The target is a sulfurtransferase from Verrucomicrobiae.

Target sequence: MKKIIALIAVIFAVNVQAGEYPDISIADLEKAIKSGKVAIIDVNGKNSYTKRGHIPGAVSFSNKDALAKQLSKVGKDTLVVAYCGSSRCSAYKRGASAAEALGYKNVKHLSAGIAGWIKAGKKVAKK

Starting nanobody (the binder), numbered sequentially along the chain: QVQLVESGGGLVQPGRSLRLSCAASGYTDIIALMAWYRQAPGKQRELVASIVYDFFTKYADSVKGRFTISRDNGKNTVYLQMNSLKPEDTAVYYCNVDKKDYWGQGTQVTVSS

A model of the two together, with the target as the first chain:
Amino acid sequence: MKKIIALIAVIFAVNVQAGEYPDISIADLEKAIKSGKVAIIDVNGKNSYTKRGHIPGAVSFSNKDALAKQLSKVGKDTLVVAYCGSSRCSAYKRGASAAEALGYKNVKHLSAGIAGWIKAGKKVAKK
Amino acid sequence: QVQLVESGGGLVQPGRSLRLSCAASGYTDIIALMAWYRQAPGKQRELVASIVYDFFTKYADSVKGRFTISRDNGKNTVYLQMNSLKPEDTAVYYCNVDKKDYWGQGTQVTVSS
């Protein structure tokens, strides 16, 4: 099946079906961050993004202009990772579905969320 | 049951404005992608504008600068503000959600002197 991700022809908006976007591990996300080959969307709201912190390089879904700029700078095959609070949170789907609807073909979620990231001892950014 | 109900069409003179609305019912979640398409007699349905949630928009070249798509955040209602209407905008306008092959009756827009 084709993807109907691009408005031109590519996305089947809820296409990744099985209700879910593929998961990515913290370790694999760290590798992608180090390589610079990932766009990361924090779907936790502005207060969490600035006070609890966010994964380094992540852009808040609440900052529409910054998110649009980040996504426009990468190709449609670039890995896009969305996350929210923890494995019990489904809010990441709004970020993931937005990326999919904009035509990004490789969209995953970090099920661990920001809570799991911190629990694993990983550094956060707050700016 | 999923239903799409378009409204706001009419007959207007060139240069005037219309505002279309579409309510999508039968959904439990907020729809990510909503769009307006139009179909003129004897032509294929074409994308006019689309919006992802309340902020990522796209427009057909023929309507850029004249039409504005918007939606109520937290609701499955989408709007199309059509300014500076031209005879070439005459068509039945349909809303669409998530690019599904499911359509309402549409709303007729006729721009005629």

All structures and binding outcomes here are computer predictions, not measurements.

Problem: Binder Leu33, in CDR1, grazes target Ala101. How does L33Q compare with the starting design, the initial reference?

Solution: The variant ranks lower and is set aside. It cannot be placed reliably on the target. A polar amide may be a poor neighbor for the alanine's methyl group.

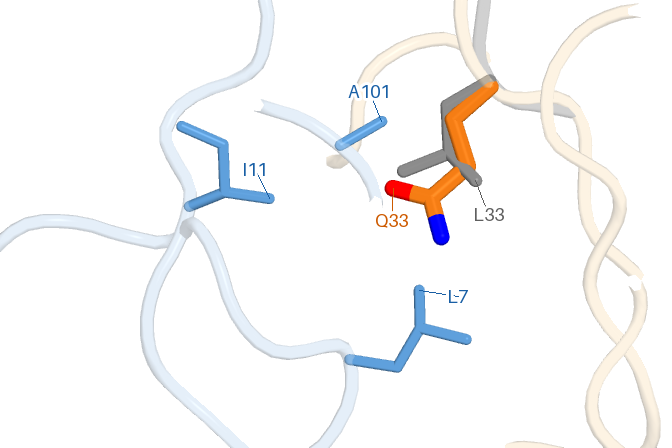
L33Q is overlaid on the earlier pose with target Leu7, Ile11 and Ala101 (old side chain gray, new one orange, target residues blue). Dashes in these pictures mark polar contacts in a single prediction; some don't hold up in repeat predictions, and the text doesn't count them.

Problem: Binder Tyr53, in CDR2, lies against target Phe61, Arg94 and Ala98 and hydrogen-bonds to target Ser97. Binder Asp101, in CDR3, has no lasting contact. What do Y53F and D101E do together?

Solution: Predicted affinity is higher, and this variant becomes the reference. The pose shifts, and Phe53 keeps the ring contacts without the hydrogen bond, while binder Glu101 finds no steady partner. That bond appears dispensable, though neither substitution can be credited alone.

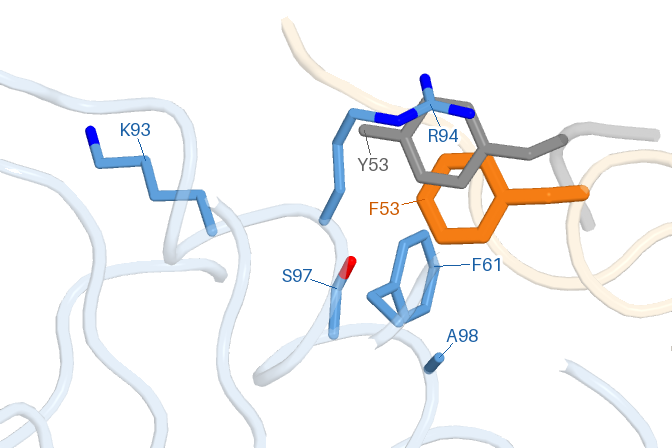
Y53F is shown with target Phe61, Lys93, Arg94, Ser97 and Ala98.

Problem: In CDR2, binder Phe55 rests on target Phe61 and Lys64, and binder Phe56 on target Leu67, Ala68 and Leu102. What follows from F55L with F56L?

Solution: The variant is predicted to bind much worse, and its position is uncertain. Leucine is hydrophobic but smaller and not flat, so one or both sites probably need a ring's broad surface.

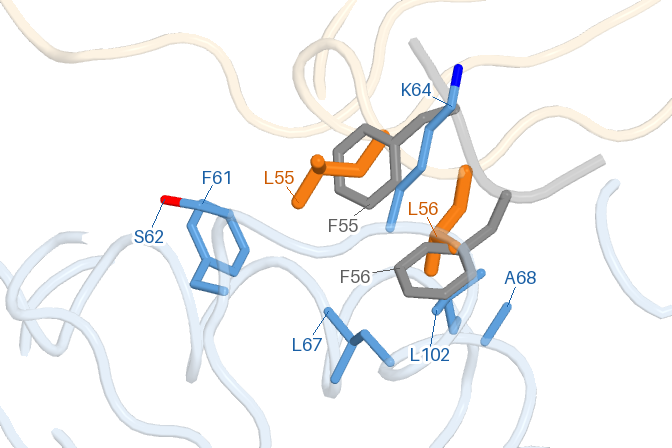
F55L and F56L appear with target Phe61, Ser62, Lys64, Leu67, Ala68 and Leu102.

Problem: In CDR1, binder Thr28 makes no steady contact, and binder Leu33 brushes target Ala101. How does T28R with L33F fare?

Solution: It ranks far lower, with no dependable pose. The larger side chains may crowd the interface or reshape the loop, but either substitution could be responsible.

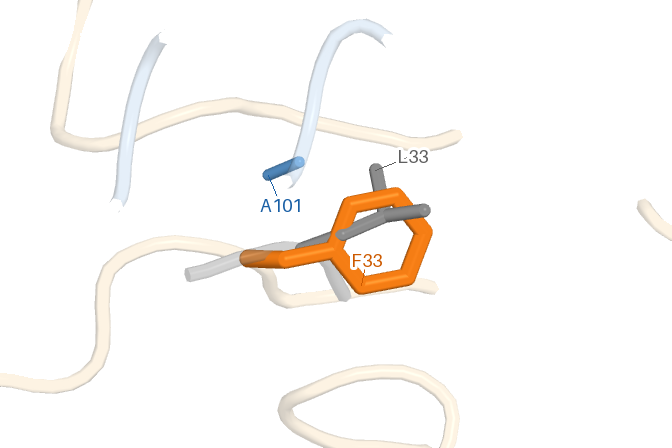
L33F is shown with target Ala101.

Problem: Binder Asp29, in CDR1, only skims target Ala18. What is the effect of D29N, which removes its charge while keeping its size?

Solution: The substitution is predicted to be strongly deleterious, and no clear binding arrangement emerges. So faint a contact does not explain the loss.

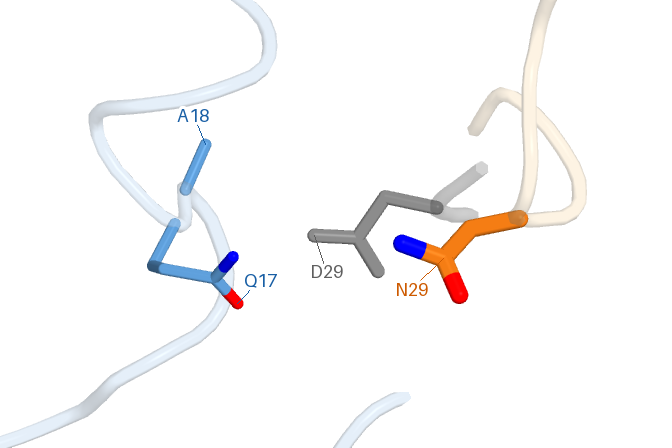
D29N is overlaid on the earlier pose with target Gln17 and Ala18.

Problem: Binder Ile30, in CDR1, lightly touches target Lys93 and Ser97, while binder Thr28 has no regular partner. What happens with T28I and I30S?

Solution: This variant is expected to be a much weaker binder, and its placement is unresolved. Serine may give up useful nonpolar surface beside the target helix, although T28I could also contribute.

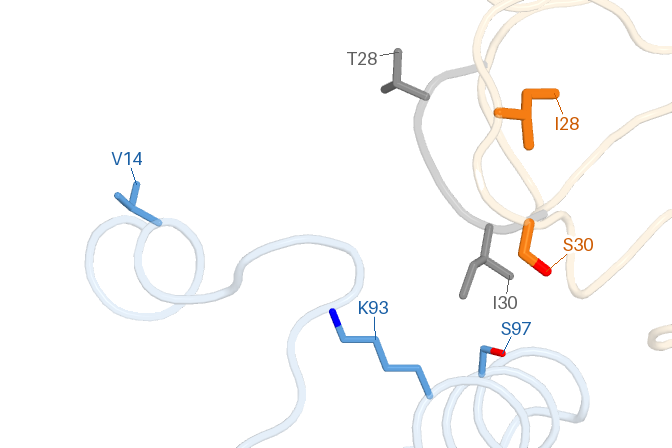
I30S and T28I appear with target Val14, Lys93 and Ser97.

Problem: Binder Ala32, in CDR1, sits against target Ser97. How does A32G fare alongside T28I, at the position with no steady contact?

Solution: Predicted affinity is far lower, with no trustworthy pose. Glycine removes the contacting methyl group and makes the backbone more flexible, which may unsettle CDR1. The effect of T28I again cannot be separated.

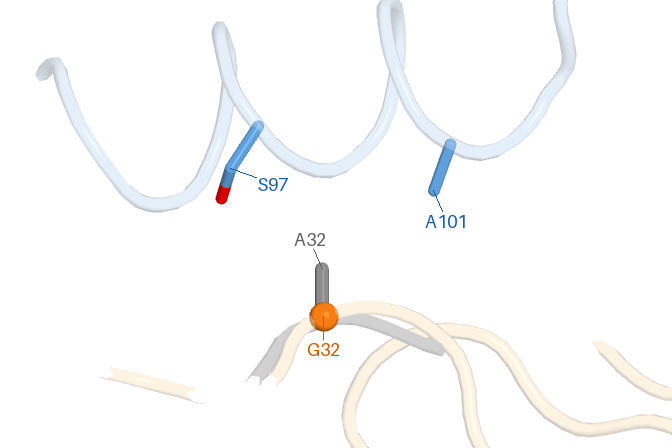
A32G is overlaid on the earlier pose with target Ser97 and Ala101.

Problem: What if T28I is paired with I30D, placing an acid where binder Ile30 grazes target Lys93 and Ser97?

Solution: The variant is predicted to bind worse, so the reference stays. Binder Asp30 forms a salt bridge with target Arg94, and Ile28 makes no lasting contact. The loss is smaller than with T28I and I30S, suggesting that the charge pair offers some compensation that serine cannot.

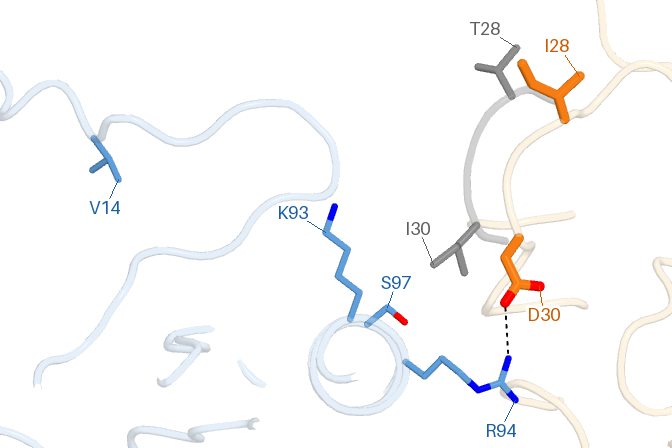
I30D and T28I appear with target Val14, Lys93, Arg94 and Ser97.

Problem: Binder Ala32 contacts target Ser97, and binder Phe53 lies against target Phe61, Arg94 and Ala98. What comes of adding a hydroxyl to each, with A32S and F53Y?

Solution: The pair ranks lower, and the pose is uncertain. The result fits the earlier gain when Tyr53 was replaced, but both comparisons involve a second substitution, and Ser32 may be the cause here.

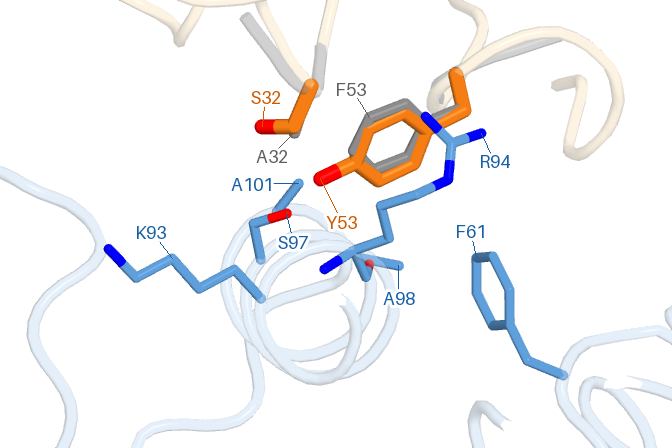
F53Y and A32S are overlaid on the earlier pose with target Phe61, Lys93, Arg94, Ser97, Ala98 and Ala101.

Problem: Binder Tyr102, in CDR3, has no consistent contact with the target. What does Y102I do?

Solution: It is predicted to be neutral and is not carried forward. The pose shifts, but Ile102 also lacks a steady partner, so this ring seems to contribute little.

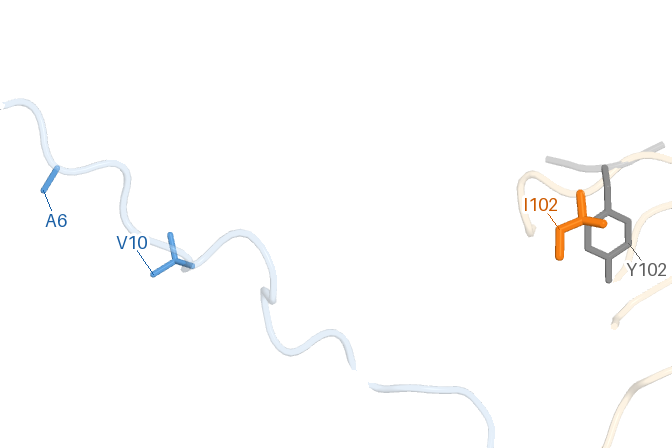
Y102I is shown with target Ala6 and Val10.

Problem: Binder Ala32 rests on target Ser97, and binder Lys99, in CDR3, brushes target Ala101. How does A32T with K99L compare?

Solution: Predicted affinity is much lower, and the binder has no well-defined position. Glycine, serine and threonine at position 32 all accompany losses, hinting at a snug fit for alanine, though none is tested alone.

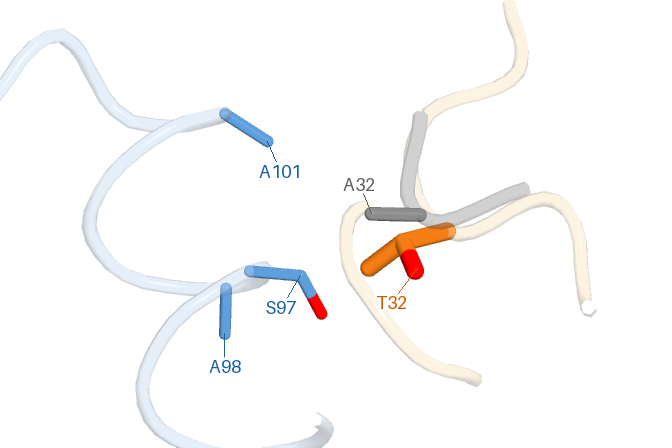
A32T is overlaid on the earlier pose with target Ser97, Ala98 and Ala101.

Problem: Binder Phe53 meets target Phe61, Arg94 and Ala98, whereas binder Tyr102 has no steady partner. What results from F53P with Y102K?

Solution: The variant ranks far lower, without a reliable pose. Proline restricts the backbone and has little reach, so it may distort CDR2 or leave a gap. The added lysine could also play a part.

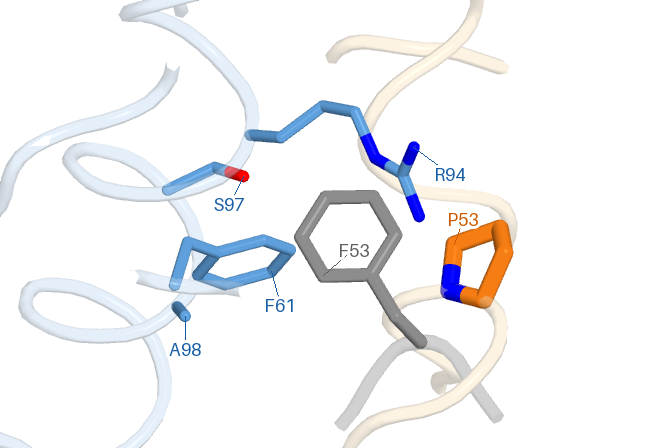
F53P is shown with target Phe61, Arg94, Ser97 and Ala98.

Problem: Binder Phe56 covers target Leu67, Ala68 and Leu102. What is the effect of F56Y?

Solution: The variant is predicted to bind far worse and cannot be positioned with confidence. The only addition is a hydroxyl, which may clash or be buried without a hydrogen-bond partner on this nonpolar patch.

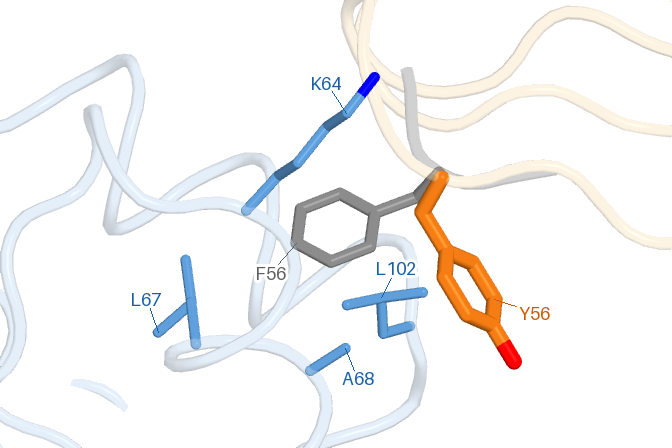
F56Y is overlaid on the earlier pose with target Lys64, Leu67, Ala68 and Leu102.

Problem: How does F56R fare, replacing the binder ring that lies on target Leu67, Ala68 and Leu102?

Solution: It is predicted to be strongly deleterious, leaving the pose unresolved. Burying a charge against leucines is costly, and nearby target Lys64 may repel the arginine.

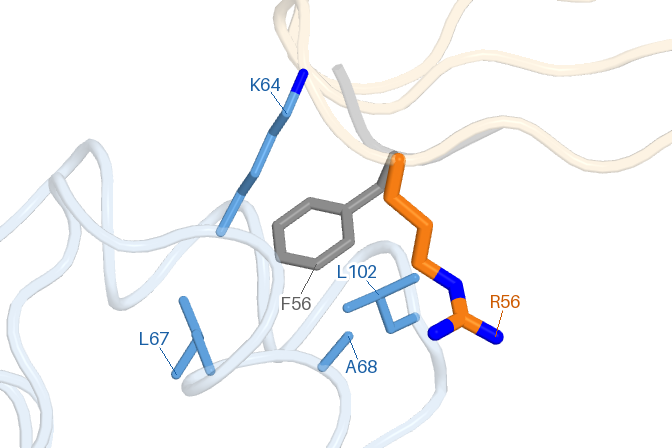
F56R is overlaid on the earlier pose with target Lys64, Leu67, Ala68 and Leu102.

Problem: Binder Leu33 skims target Ala101, and binder Phe56 contacts target Leu67, Ala68 and Leu102. What do L33K and F56N do together?

Solution: The variant is expected to be a far weaker binder, with no dependable placement. Both substitutions put polar groups beside nonpolar target residues. Single substitutions at each site already rank lower, so both may contribute.

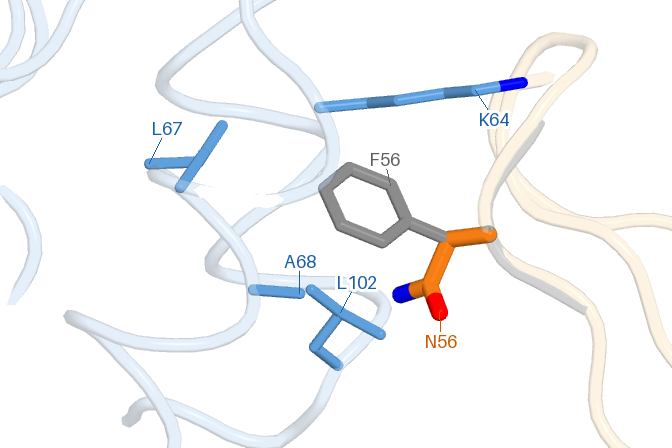
F56N is overlaid on the earlier pose with target Lys64, Leu67, Ala68 and Leu102.

Problem: Binder Phe53 lies against target Phe61, Arg94 and Ala98. What happens when F53E replaces the ring with an acid?

Solution: Predicted affinity is far higher, and the variant becomes the reference. Glu53 forms a salt bridge with target Arg94 and contacts target Phe61 and Lys64. Its neighbors adjust: binder Ile30 gains target Arg94, binder Phe55 trades target Phe61 for Asp65, and binder Phe56 gains target Lys64. The likely reason is that this site is flanked by positive charges, which glutamate complements in a way that tyrosine, phenylalanine and proline cannot.

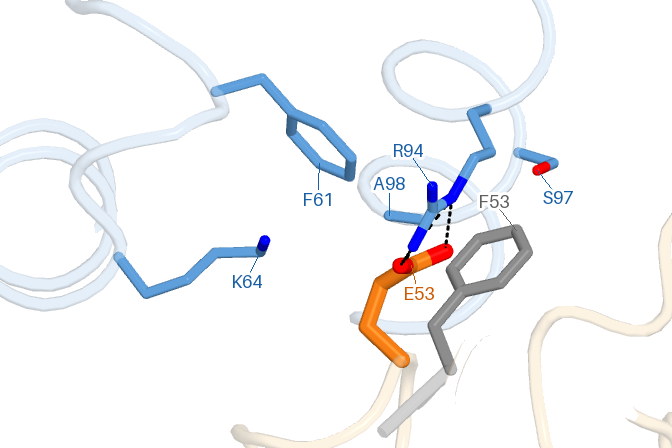
F53E is shown with target Phe61, Lys64, Arg94, Ser97 and Ala98.

Problem: Binder Phe56 now touches target Lys64, Leu67, Ala68 and Leu102, while binder Asp98, in CDR3, has no lasting contact. How does F56W with D98N fare?

Solution: The variant is predicted to bind better and becomes the reference. Trp56 keeps the same partners, and Asn98 has no steady one. The broad, mostly nonpolar indole may cover the patch more fully, without tyrosine's protruding hydroxyl or arginine's charge. D98N also changes the binder's net charge, however, so tryptophan cannot take sole credit.

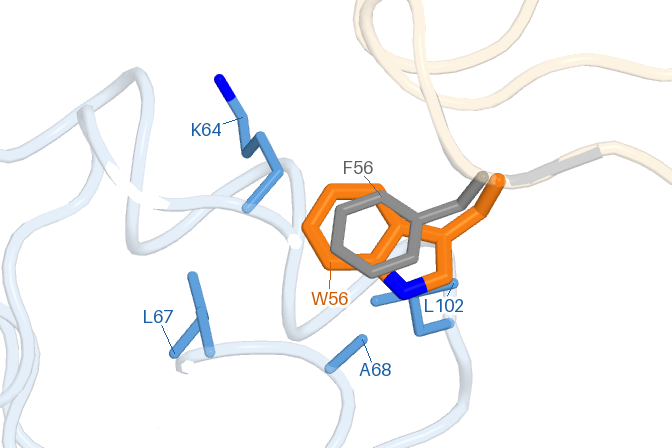
F56W is shown with target Lys64, Leu67, Ala68 and Leu102.

This variant is the best overall, carrying Y53E, F56W, D98N and D101E relative to the start. It ranks far higher than the starting design, and its interface is predicted with confidence.

Final sequence: QVQLVESGGGLVQPGRSLRLSCAASGYTDIIALMAWYRQAPGKQRELVASIVEDFWTKYADSVKGRFTISRDNGKNTVYLQMNSLKPEDTAVYYCNVNKKEYWGQGTQVTVSS

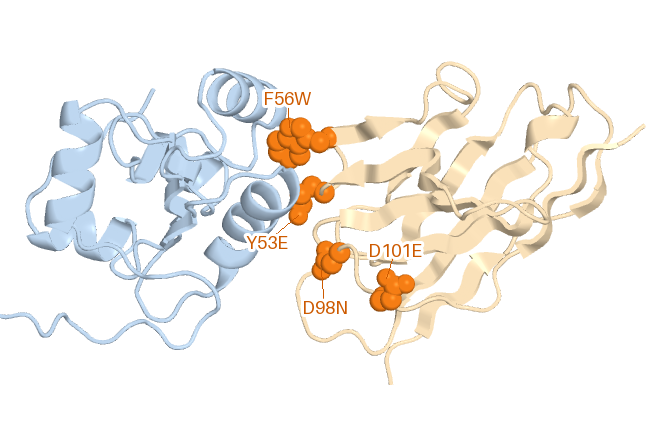
The final complex is shown with the target in pale blue, the binder in pale orange and the side chains that differ from the start as orange spheres.

For this largely helical site, the predictions favor a CDR2 that pairs a well-placed acid with hydrophobic side chains. Glutamate at binder position 53, bridging to target Arg94 beside Lys64 and Phe61, has the clearest support. Position 56 favors phenylalanine or tryptophan over target Leu67, Ala68 and Leu102. Binder Phe55 lies along target Lys64, Asp65 and Ala68, and is replaced only together with Phe56. Binder Val52, never varied, supplies nonpolar contact with target Ala98, Ala101 and Leu102.

In CDR1, the predictions favor keeping Ile30 against target Lys93 and Arg94, and the small Ala32 against target Ser97. They also favor retaining binder Asp29 and Leu33, despite their marginal contacts. CDR3 makes no steady contact in the final model, and the value of its substitutions is unresolved.

The predictions argue against tyrosine, arginine or smaller side chains at binder position 56, proline at 53, and remodeling CDR1, although several of these lessons rest on paired substitutions. A salt bridge alone is no guarantee: an acid reaches target Arg94 from either position 30 or 53, but only the variant with it at 53 is predicted to bind better.